# Interface substitutions in an antibody Fv against a bacterial VOC family protein

The target is a bacterial protein of the vicinal oxygen chelate (VOC) family. The site consists mainly of β-strands, bordered by loops and helical residues.

Target sequence: MSAVRYFVDDVQQAIAFYRDVLEFELIAQYGPAMAIVRHGSLTLWLAGPRSSAAQPTAEGEIPSAGGWNRIVVTTDDLKSRLPGIEAAGCVIRVPLRTGPGGSQLVIQDPSGNCIELFEEG

Starting Fv: VH: EVQLVQSGAEVKKPGSSVKVSCKASGGTSLFPQDSWVRQAPGQGLEWMGVIISTLGVTDYAQKFQGRVTITADESTSTAYMELSSLRSEDTAVYYCARDELTADLEREYYWGQGTLVTVSS VL: NFMLTQPHSVSESPGKTVTISCTRSSGSDKITLVQWYQQRPGSAPTTVIYRNSNRQSGVPDRFSGSIDSSSNSASLTISGLKTEDEADYYCQSNDLNTYYSVFGGGTKLTVL

This is the structural model for those sequences.
Amino acid sequence: MSAVRYFVDDVQQAIAFYRDVLEFELIAQYGPAMAIVRHGSLTLWLAGPRSSAAQPTAEGEIPSAGGWNRIVVTTDDLKSRLPGIEAAGCVIRVPLRTGPGGSQLVIQDPSGNCIELFEEG
Amino acid sequence: EVQLVQSGAEVKKPGSSVKVSCKASGGTSLFPQDSWVRQAPGQGLEWMGVIISTLGVTDYAQKFQGRVTITADESTSTAYMELSSLRSEDTAVYYCARDELTADLEREYYWGQGTLVTVSS
Amino acid sequence: NFMLTQPHSVSESPGKTVTISCTRSSGSDKITLVQWYQQRPGSAPTTVIYRNSNRQSGVPDRFSGSIDSSSNSASLTISGLKTEDEADYYCQSNDLNTYYSVFGGGTKLTVL
């Protein structure tokens, strides 16, 4: 099994976002330390600040959200989802755009992790 | 498939301690979660505490705080629950239960056969 | 923490359908990650349903589980009721902010 790990500021808040806004299924929760959510074949590990993975490195680097690497969640009718995403207060990092391969929207979760919503053309 | 085999029944005097073991065989959990649950005669199930050794987590119900210690020996796949300062009210069947999350993200719950602990003078 | 409330007992005739409820006390969090356990007299519990609606391996498909977010409750439904289904049934859910596990008080099912 393969998974993606996202660092989140608050595990319970992250669960609510992925479940309620992005329709992920909650698979497991280990208190405030981490949770596992799933969308189709995509497994996402939500790592809170108390998890071992979130601790500073020996050199003092603090693992965190905020990069451009991201999960890609395919969806039907991406344009129709946009009002719900905006109502949830999501930061939109790349506005909806359409090209030969389909439509793309890049948003952030509450902790600043990027998520791409993609509709095939 | 996981099997949980618990240590045998014990008769104890008030004020003493008991240590119940729970040996797991089979299974390959990502984050094995071992819980201890007791059931007094004619009563319901009462959660006592949990250990998630891969996350360094141990926690106890407030009622048992200070009297219960849950540990695990990963080399023998065995969890332990020790209850001290025993009283007659502690007479119960003590169960271990394991929450298994497989690599396929199937979640299965297993119970040990139970260990009767009788506290009598 | 929260409480899970179940009816103390339910009864129904063989071949019929029974539903056992499990209601989470008030709070900001919705009921989720619900397990259902069956316990026959003198035996250890066995798992019937995990993660709201998934049957554990070997459990007949006449057992089903569901969640109703609006009433903050879970349900275990047993169709085609058989006398072997007489048992105590417990729901269980975890506090999302802690490691605490909460059990319902249990429901005695009688098949008449």

All structures and outcomes here are computed predictions, not laboratory measurements. Numbering runs sequentially along each chain rather than by an antibody scheme. Binder residues are labelled heavy or light, and unlabelled residues belong to the target. Each variant is made from, and compared with, the best design so far, called the working design.

## 1. Heavy L101K and light L33M

Heavy L101K with light L33M is a large predicted loss for binding. Initially, heavy Leu101 in CDR-H3 grazes Ile27, Ala28, Tyr30 and Ile36, while light Leu33 in CDR-L1 rests against Leu26. The variant cannot be placed reliably on the target. A charge beside that largely nonpolar patch may be costly, but the two effects are not separated.

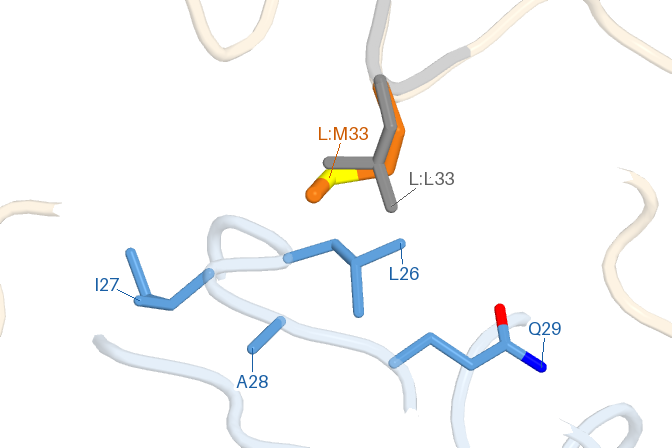
Light L33M near target Leu26 to Gln29, with the old side chain gray, the new one orange and target residues blue. Here and below, any dashes link polar atoms that lie close in one sampled model; only those that persist from model to model count as bonds in the text.

## 2. Heavy A103P and light L33F

The sequence containing heavy A103P and light L33F is predicted to bind more tightly. Heavy Pro103 only brushes Met1, as alanine does, but may stiffen CDR-H3. Light Phe33 gives up the Leu26 contact and finds no lasting replacement.

Elsewhere, the backbones of heavy Thr54 and heavy Leu55 gain hydrogen bonds to Ser52, and heavy Leu105 meets Ile27. Light Asp29 loses its hydrogen bond to Gln12, and light Arg51 loses both a salt bridge with Glu25 and a like-charge approach to Arg38. This suggests that the Fv settles differently on the site. Both substitutions enter the working design.

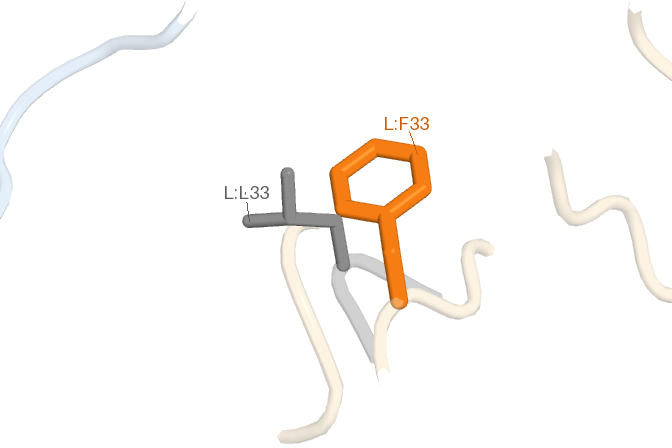
Light L33F, with the old binder overlaid on the new pose and no target residue near enough to draw.

## 3. Light L96N and light N97H

With light L96N and N97H, predicted engagement with the target fades. In CDR-L3, light Leu96 makes a backbone hydrogen bond to Gln29, whereas asparagine merely skims Gln12. Light residue 97 stays peripheral. The lost bond may explain the decline, and neither substitution is kept.

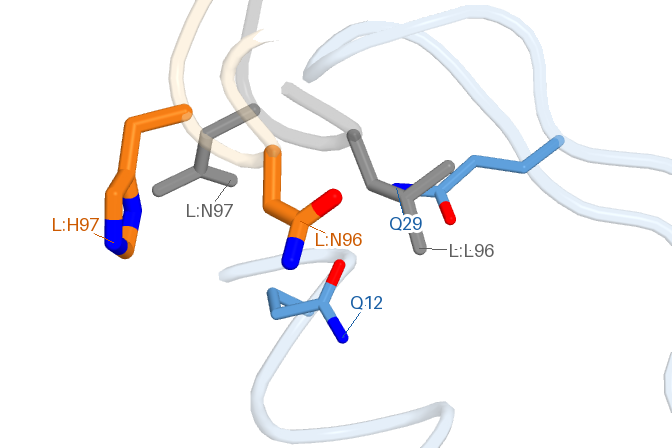
Light L96N and N97H beside target Gln12 and Gln29.

## 4. Heavy L55V and heavy L101F

In the presence of heavy L55V and L101F, modelled binding appears greatly diminished. Heavy Leu55 in CDR-H2 normally lies against Tyr30 and Met34 while bonding to the Ser52 backbone. Valine may fall short of this surface, or phenylalanine may crowd heavy position 101. No dependable complex emerges to distinguish these explanations.

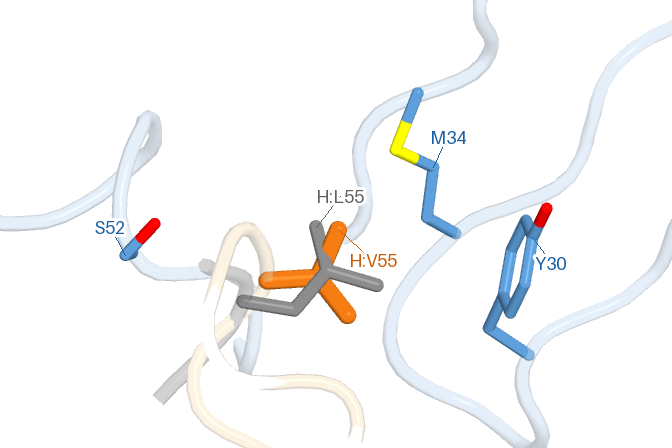
Heavy L55V with target Tyr30, Met34 and Ser52.

## 5. Heavy F31I and light R51I

In silico, affinity with heavy F31I and light R51I declines relative to the working design. Heavy Phe31 in CDR-H1 reaches Tyr30, Met34, Ile36 and Trp45, but isoleucine retains only the first two. In CDR-L2, light Arg51 contacts Ile27 and hydrogen-bonds to the Leu26 and Ile27 backbones, bonds that an isoleucine side chain cannot supply. The bond from heavy Thr54 to Ser52 also disappears. Either substitution could be responsible, and the pair is dropped.

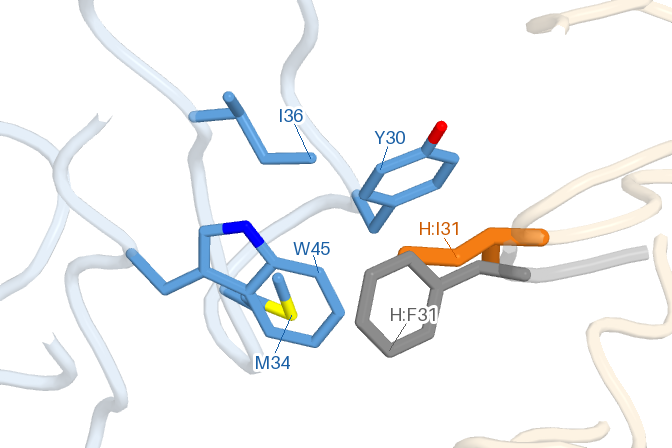
Heavy F31I with target Tyr30, Met34, Ile36 and Trp45.

## 6. Heavy F31I and heavy R107F

Heavy F31I with heavy R107F is a predicted gain for binding. Heavy Ile31 again keeps only Tyr30 and Met34. In CDR-H3, heavy Phe107 trades arginine's hydrogen bond to the Ile27 backbone for packing against Ile27 and Ala28, and light Leu96 gains a backbone bond with Gly31.

An aromatic ring plausibly suits these nonpolar strand residues. Heavy Ile31 is evidently tolerated, though not shown to help by itself. Both substitutions are carried forward.

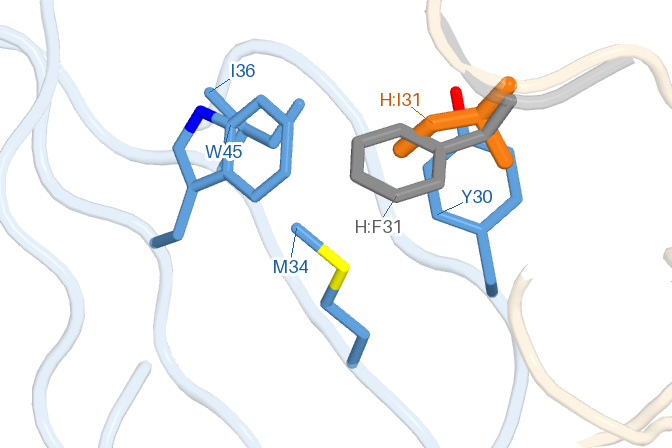
Heavy F31I facing target Tyr30, Met34, Ile36 and Trp45.

## 7. Heavy L105I and light Y99V

The sequence containing heavy L105I and light Y99V is expected to bind more loosely. Heavy Ile105 preserves the Ile27 contact and adds Met1. Light Tyr99 in CDR-L3 covers Tyr30, Gly31 and Pro32 and hydrogen-bonds to the Tyr30 backbone, whereas valine scarcely reaches this segment. Losing the ring and its hydroxyl is the likelier cause.

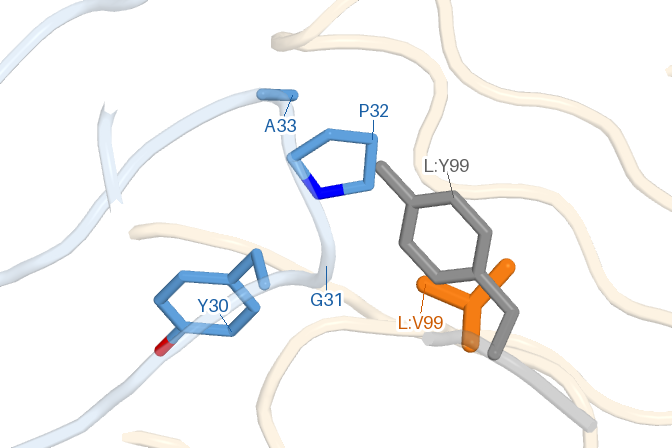
Light Y99V alongside target Tyr30, Gly31, Pro32 and Ala33.

## 8. Heavy F107L and light L96G

With heavy F107L and light L96G, modelled engagement weakens. Heavy Leu107 only grazes Ile27 and Ala28. Light Gly96 makes a backbone hydrogen bond to Gln29 but loses leucine's packing there and the bond with Gly31. Heavy Leu55 also loses its Ser52 bond, and heavy Leu105 shifts from Ile27 to Thr43. The smaller side chains probably cover the strand less well.

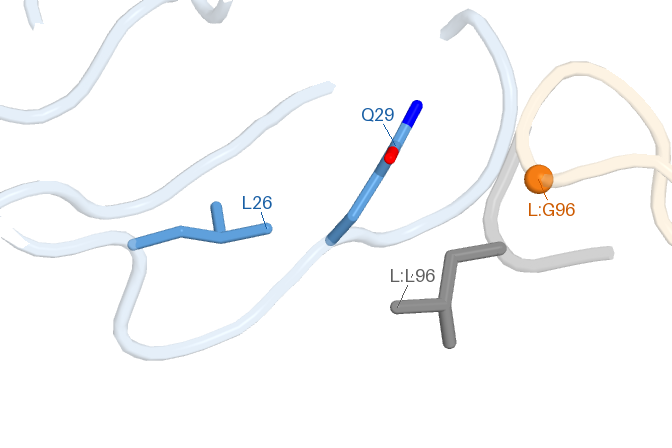
Light L96G near target Leu26 and Gln29.

## 9. Heavy L101W and heavy L105V

In the presence of heavy L101W and L105V, predicted binding appears sharply diminished. The original leucines lie near Tyr30 and Ile36 and against Ile27, respectively, but the variant has no trustworthy placement. Lysine, phenylalanine and tryptophan at heavy position 101 all accompany large losses. This suggests limited room, although each comes with a second substitution.

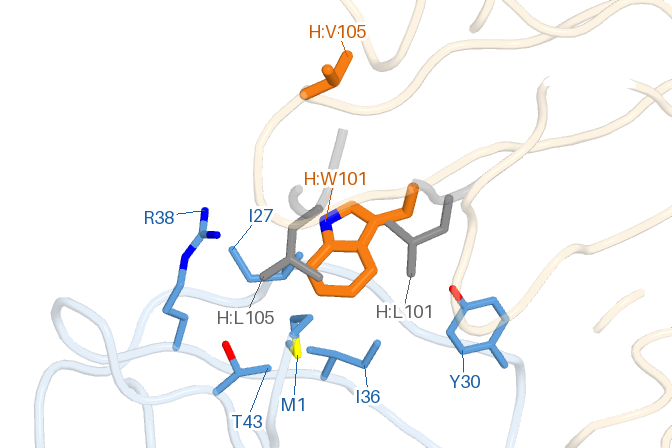
Heavy L101W and L105V among target Met1, Ile27, Tyr30, Ile36, Arg38 and Thr43.

## 10. Light R51V

The computed affinity of the light R51V variant falls below that of the working design. Light Arg51 now only skims Ile27 and Ala28, and valine makes no persistent contact. The bond between light Leu96 and Gly31 is also lost, so arginine may support the interface indirectly. It stays in place.

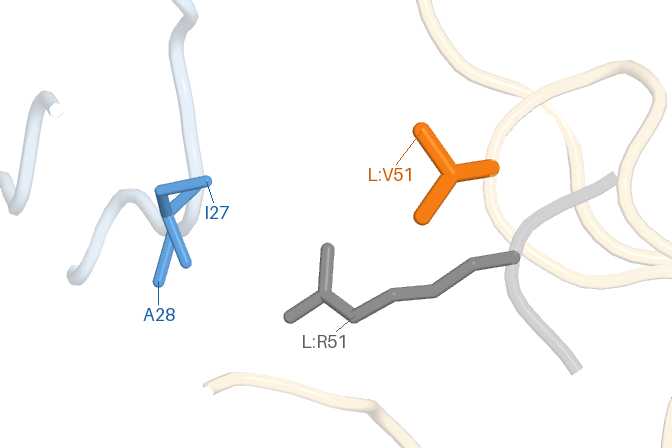
Light R51V near target Ile27 and Ala28.

## 11. Light N97D

Light N97D is essentially neutral for predicted binding. Asparagine and aspartate both sit at the fringe of Gln12, Gln29, Gly31 and Pro32, where the added charge can probably remain solvated. The working design keeps asparagine.

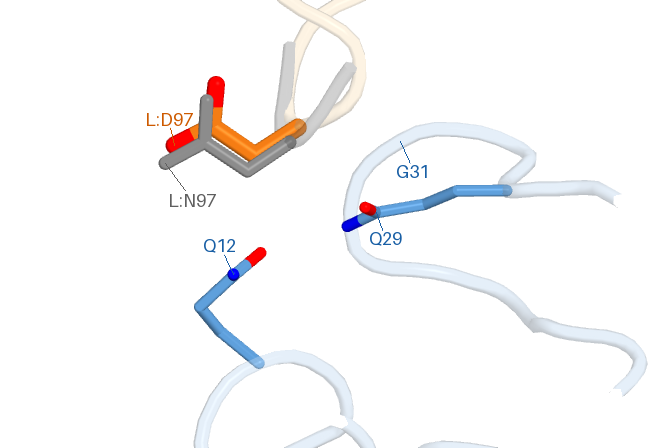
Light N97D with target Gln12, Gln29 and Gly31.

## 12. Heavy I31Y and heavy L55T

The sequence containing heavy I31Y and L55T is predicted to bind far more loosely. Both original residues press against Tyr30 and Met34, and the variant yields no reliable arrangement. A bulky phenol and a short polar side chain may together disrupt this hydrophobic cluster.

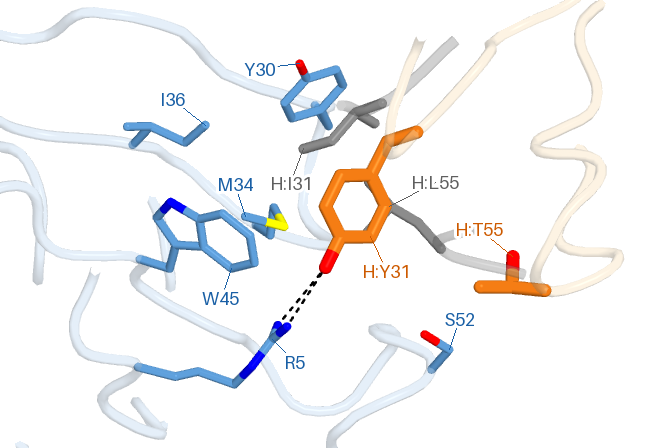
Heavy I31Y and L55T with target Arg5, Tyr30, Met34, Ile36, Trp45 and Ser52.

## 13. Heavy P103V

The heavy P103V variant's predicted engagement remains about steady. Both residues make only glancing contact with Met1, suggesting that proline's rigidity is not essential here. Proline is retained.

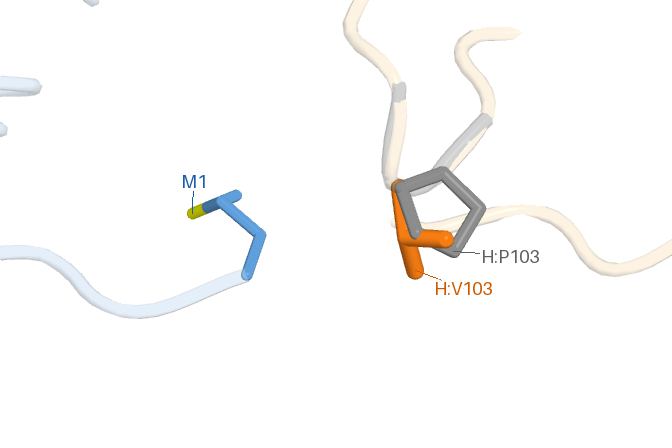
Heavy P103V beside target Met1.

## 14. Heavy I31Y and light N97L

In the presence of heavy I31Y and light N97L, computed binding appears much weaker. Heavy Tyr31 keeps Tyr30 and Met34, adds Trp45 and hydrogen-bonds to Arg5. Light Leu97 meets Gln12, heavy Leu30 gains Trp45 and heavy Leu105 gains Met1, while light Leu96 loses its Gly31 bond.

These contacts do not explain so large a decline. Heavy Tyr31 is suspect because variant 12 shares it, but it is not tested alone.

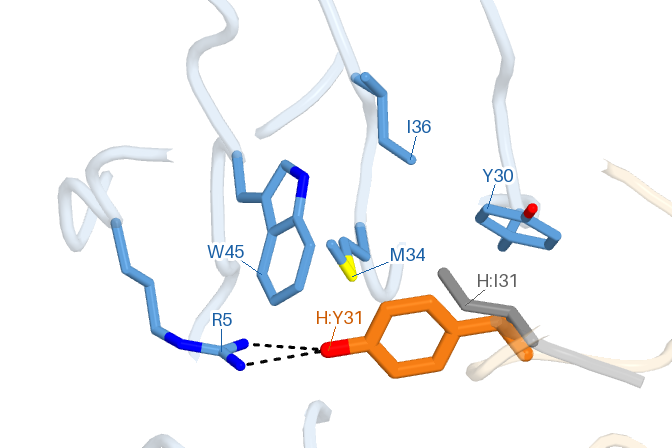
Heavy I31Y among target Arg5, Tyr30, Met34, Ile36 and Trp45.

## 15. Light L96G and light N97H

In silico, affinity with light L96G and N97H drops relative to the working design. Light Gly96 again exchanges Gln29 packing and the Gly31 bond for a backbone bond to Gln29. Light His97 gains contact with Gln12, while heavy Leu105 leaves Ile27. As in variants 3 and 8, removing light Leu96 may unsettle CDR-L3.

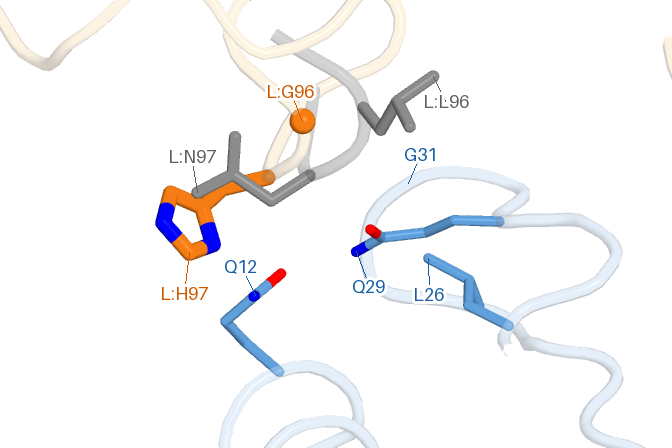
Light L96G and N97H with target Gln12, Leu26, Gln29 and Gly31.

## 16. Heavy D99E

Heavy D99E is a gain for predicted binding. Heavy Asp99 in CDR-H3 has no stable target contact, whereas glutamate, one methylene longer with the same charge, just reaches Tyr30. The extra length may improve the local fit, though so faint a contact is an incomplete explanation. The substitution is kept.

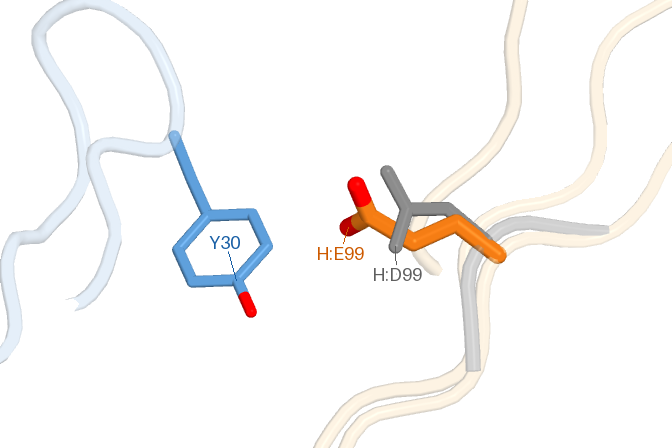
Heavy D99E near target Tyr30.

## Final design and target preferences

Variant 16 is the best overall, carrying heavy F31I, D99E, A103P and R107F with light L33F. Its predicted binding is far better than that of the starting Fv, with moderate confidence in the modelled interface.

Final Fv: VH: EVQLVQSGAEVKKPGSSVKVSCKASGGTSLIPQDSWVRQAPGQGLEWMGVIISTLGVTDYAQKFQGRVTITADESTSTAYMELSSLRSEDTAVYYCAREELTPDLEFEYYWGQGTLVTVSS VL: NFMLTQPHSVSESPGKTVTISCTRSSGSDKITFVQWYQQRPGSAPTTVIYRNSNRQSGVPDRFSGSIDSSSNSASLTISGLKTEDEADYYCQSNDLNTYYSVFGGGTKLTVL

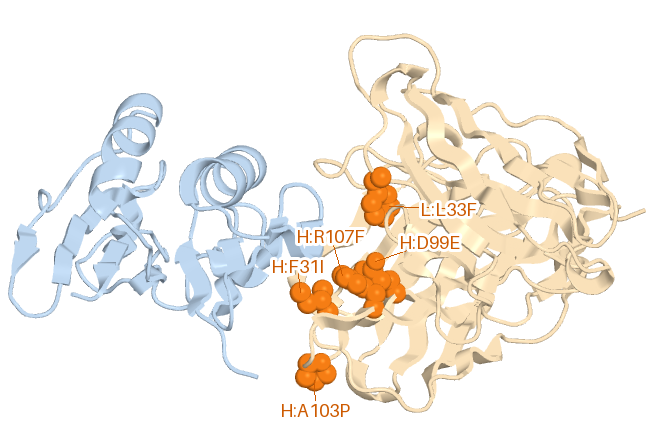
The final complex, with the target pale blue, the binder pale orange and side chains that differ from the start as orange spheres.

The predictions favor hydrophobic coverage of Tyr30 and its neighbors, supported by hydrogen bonds involving the backbone. Heavy Ile31, heavy Ile52 and heavy Leu55 surround Tyr30, with the first and last also meeting Met34, while the CDR-H2 backbone bonds to Ser52. Aliphatic heavy Leu105 and aromatic heavy Phe107 cover Ile27. Gln29 to Pro32 is best served by leucine at light position 96 and tyrosine at light position 99.

Single substitutions support glutamate over aspartate at heavy position 99 and arginine over valine at light position 51, despite their sparse contacts. Heavy position 103 tolerates valine, and light position 97 tolerates aspartate. On the less direct evidence of paired substitutions, the predictions disfavor charged or aromatic replacements for heavy Leu101, tyrosine at heavy position 31, and smaller or more polar residues at heavy positions 55 and 107 and light positions 96 and 99.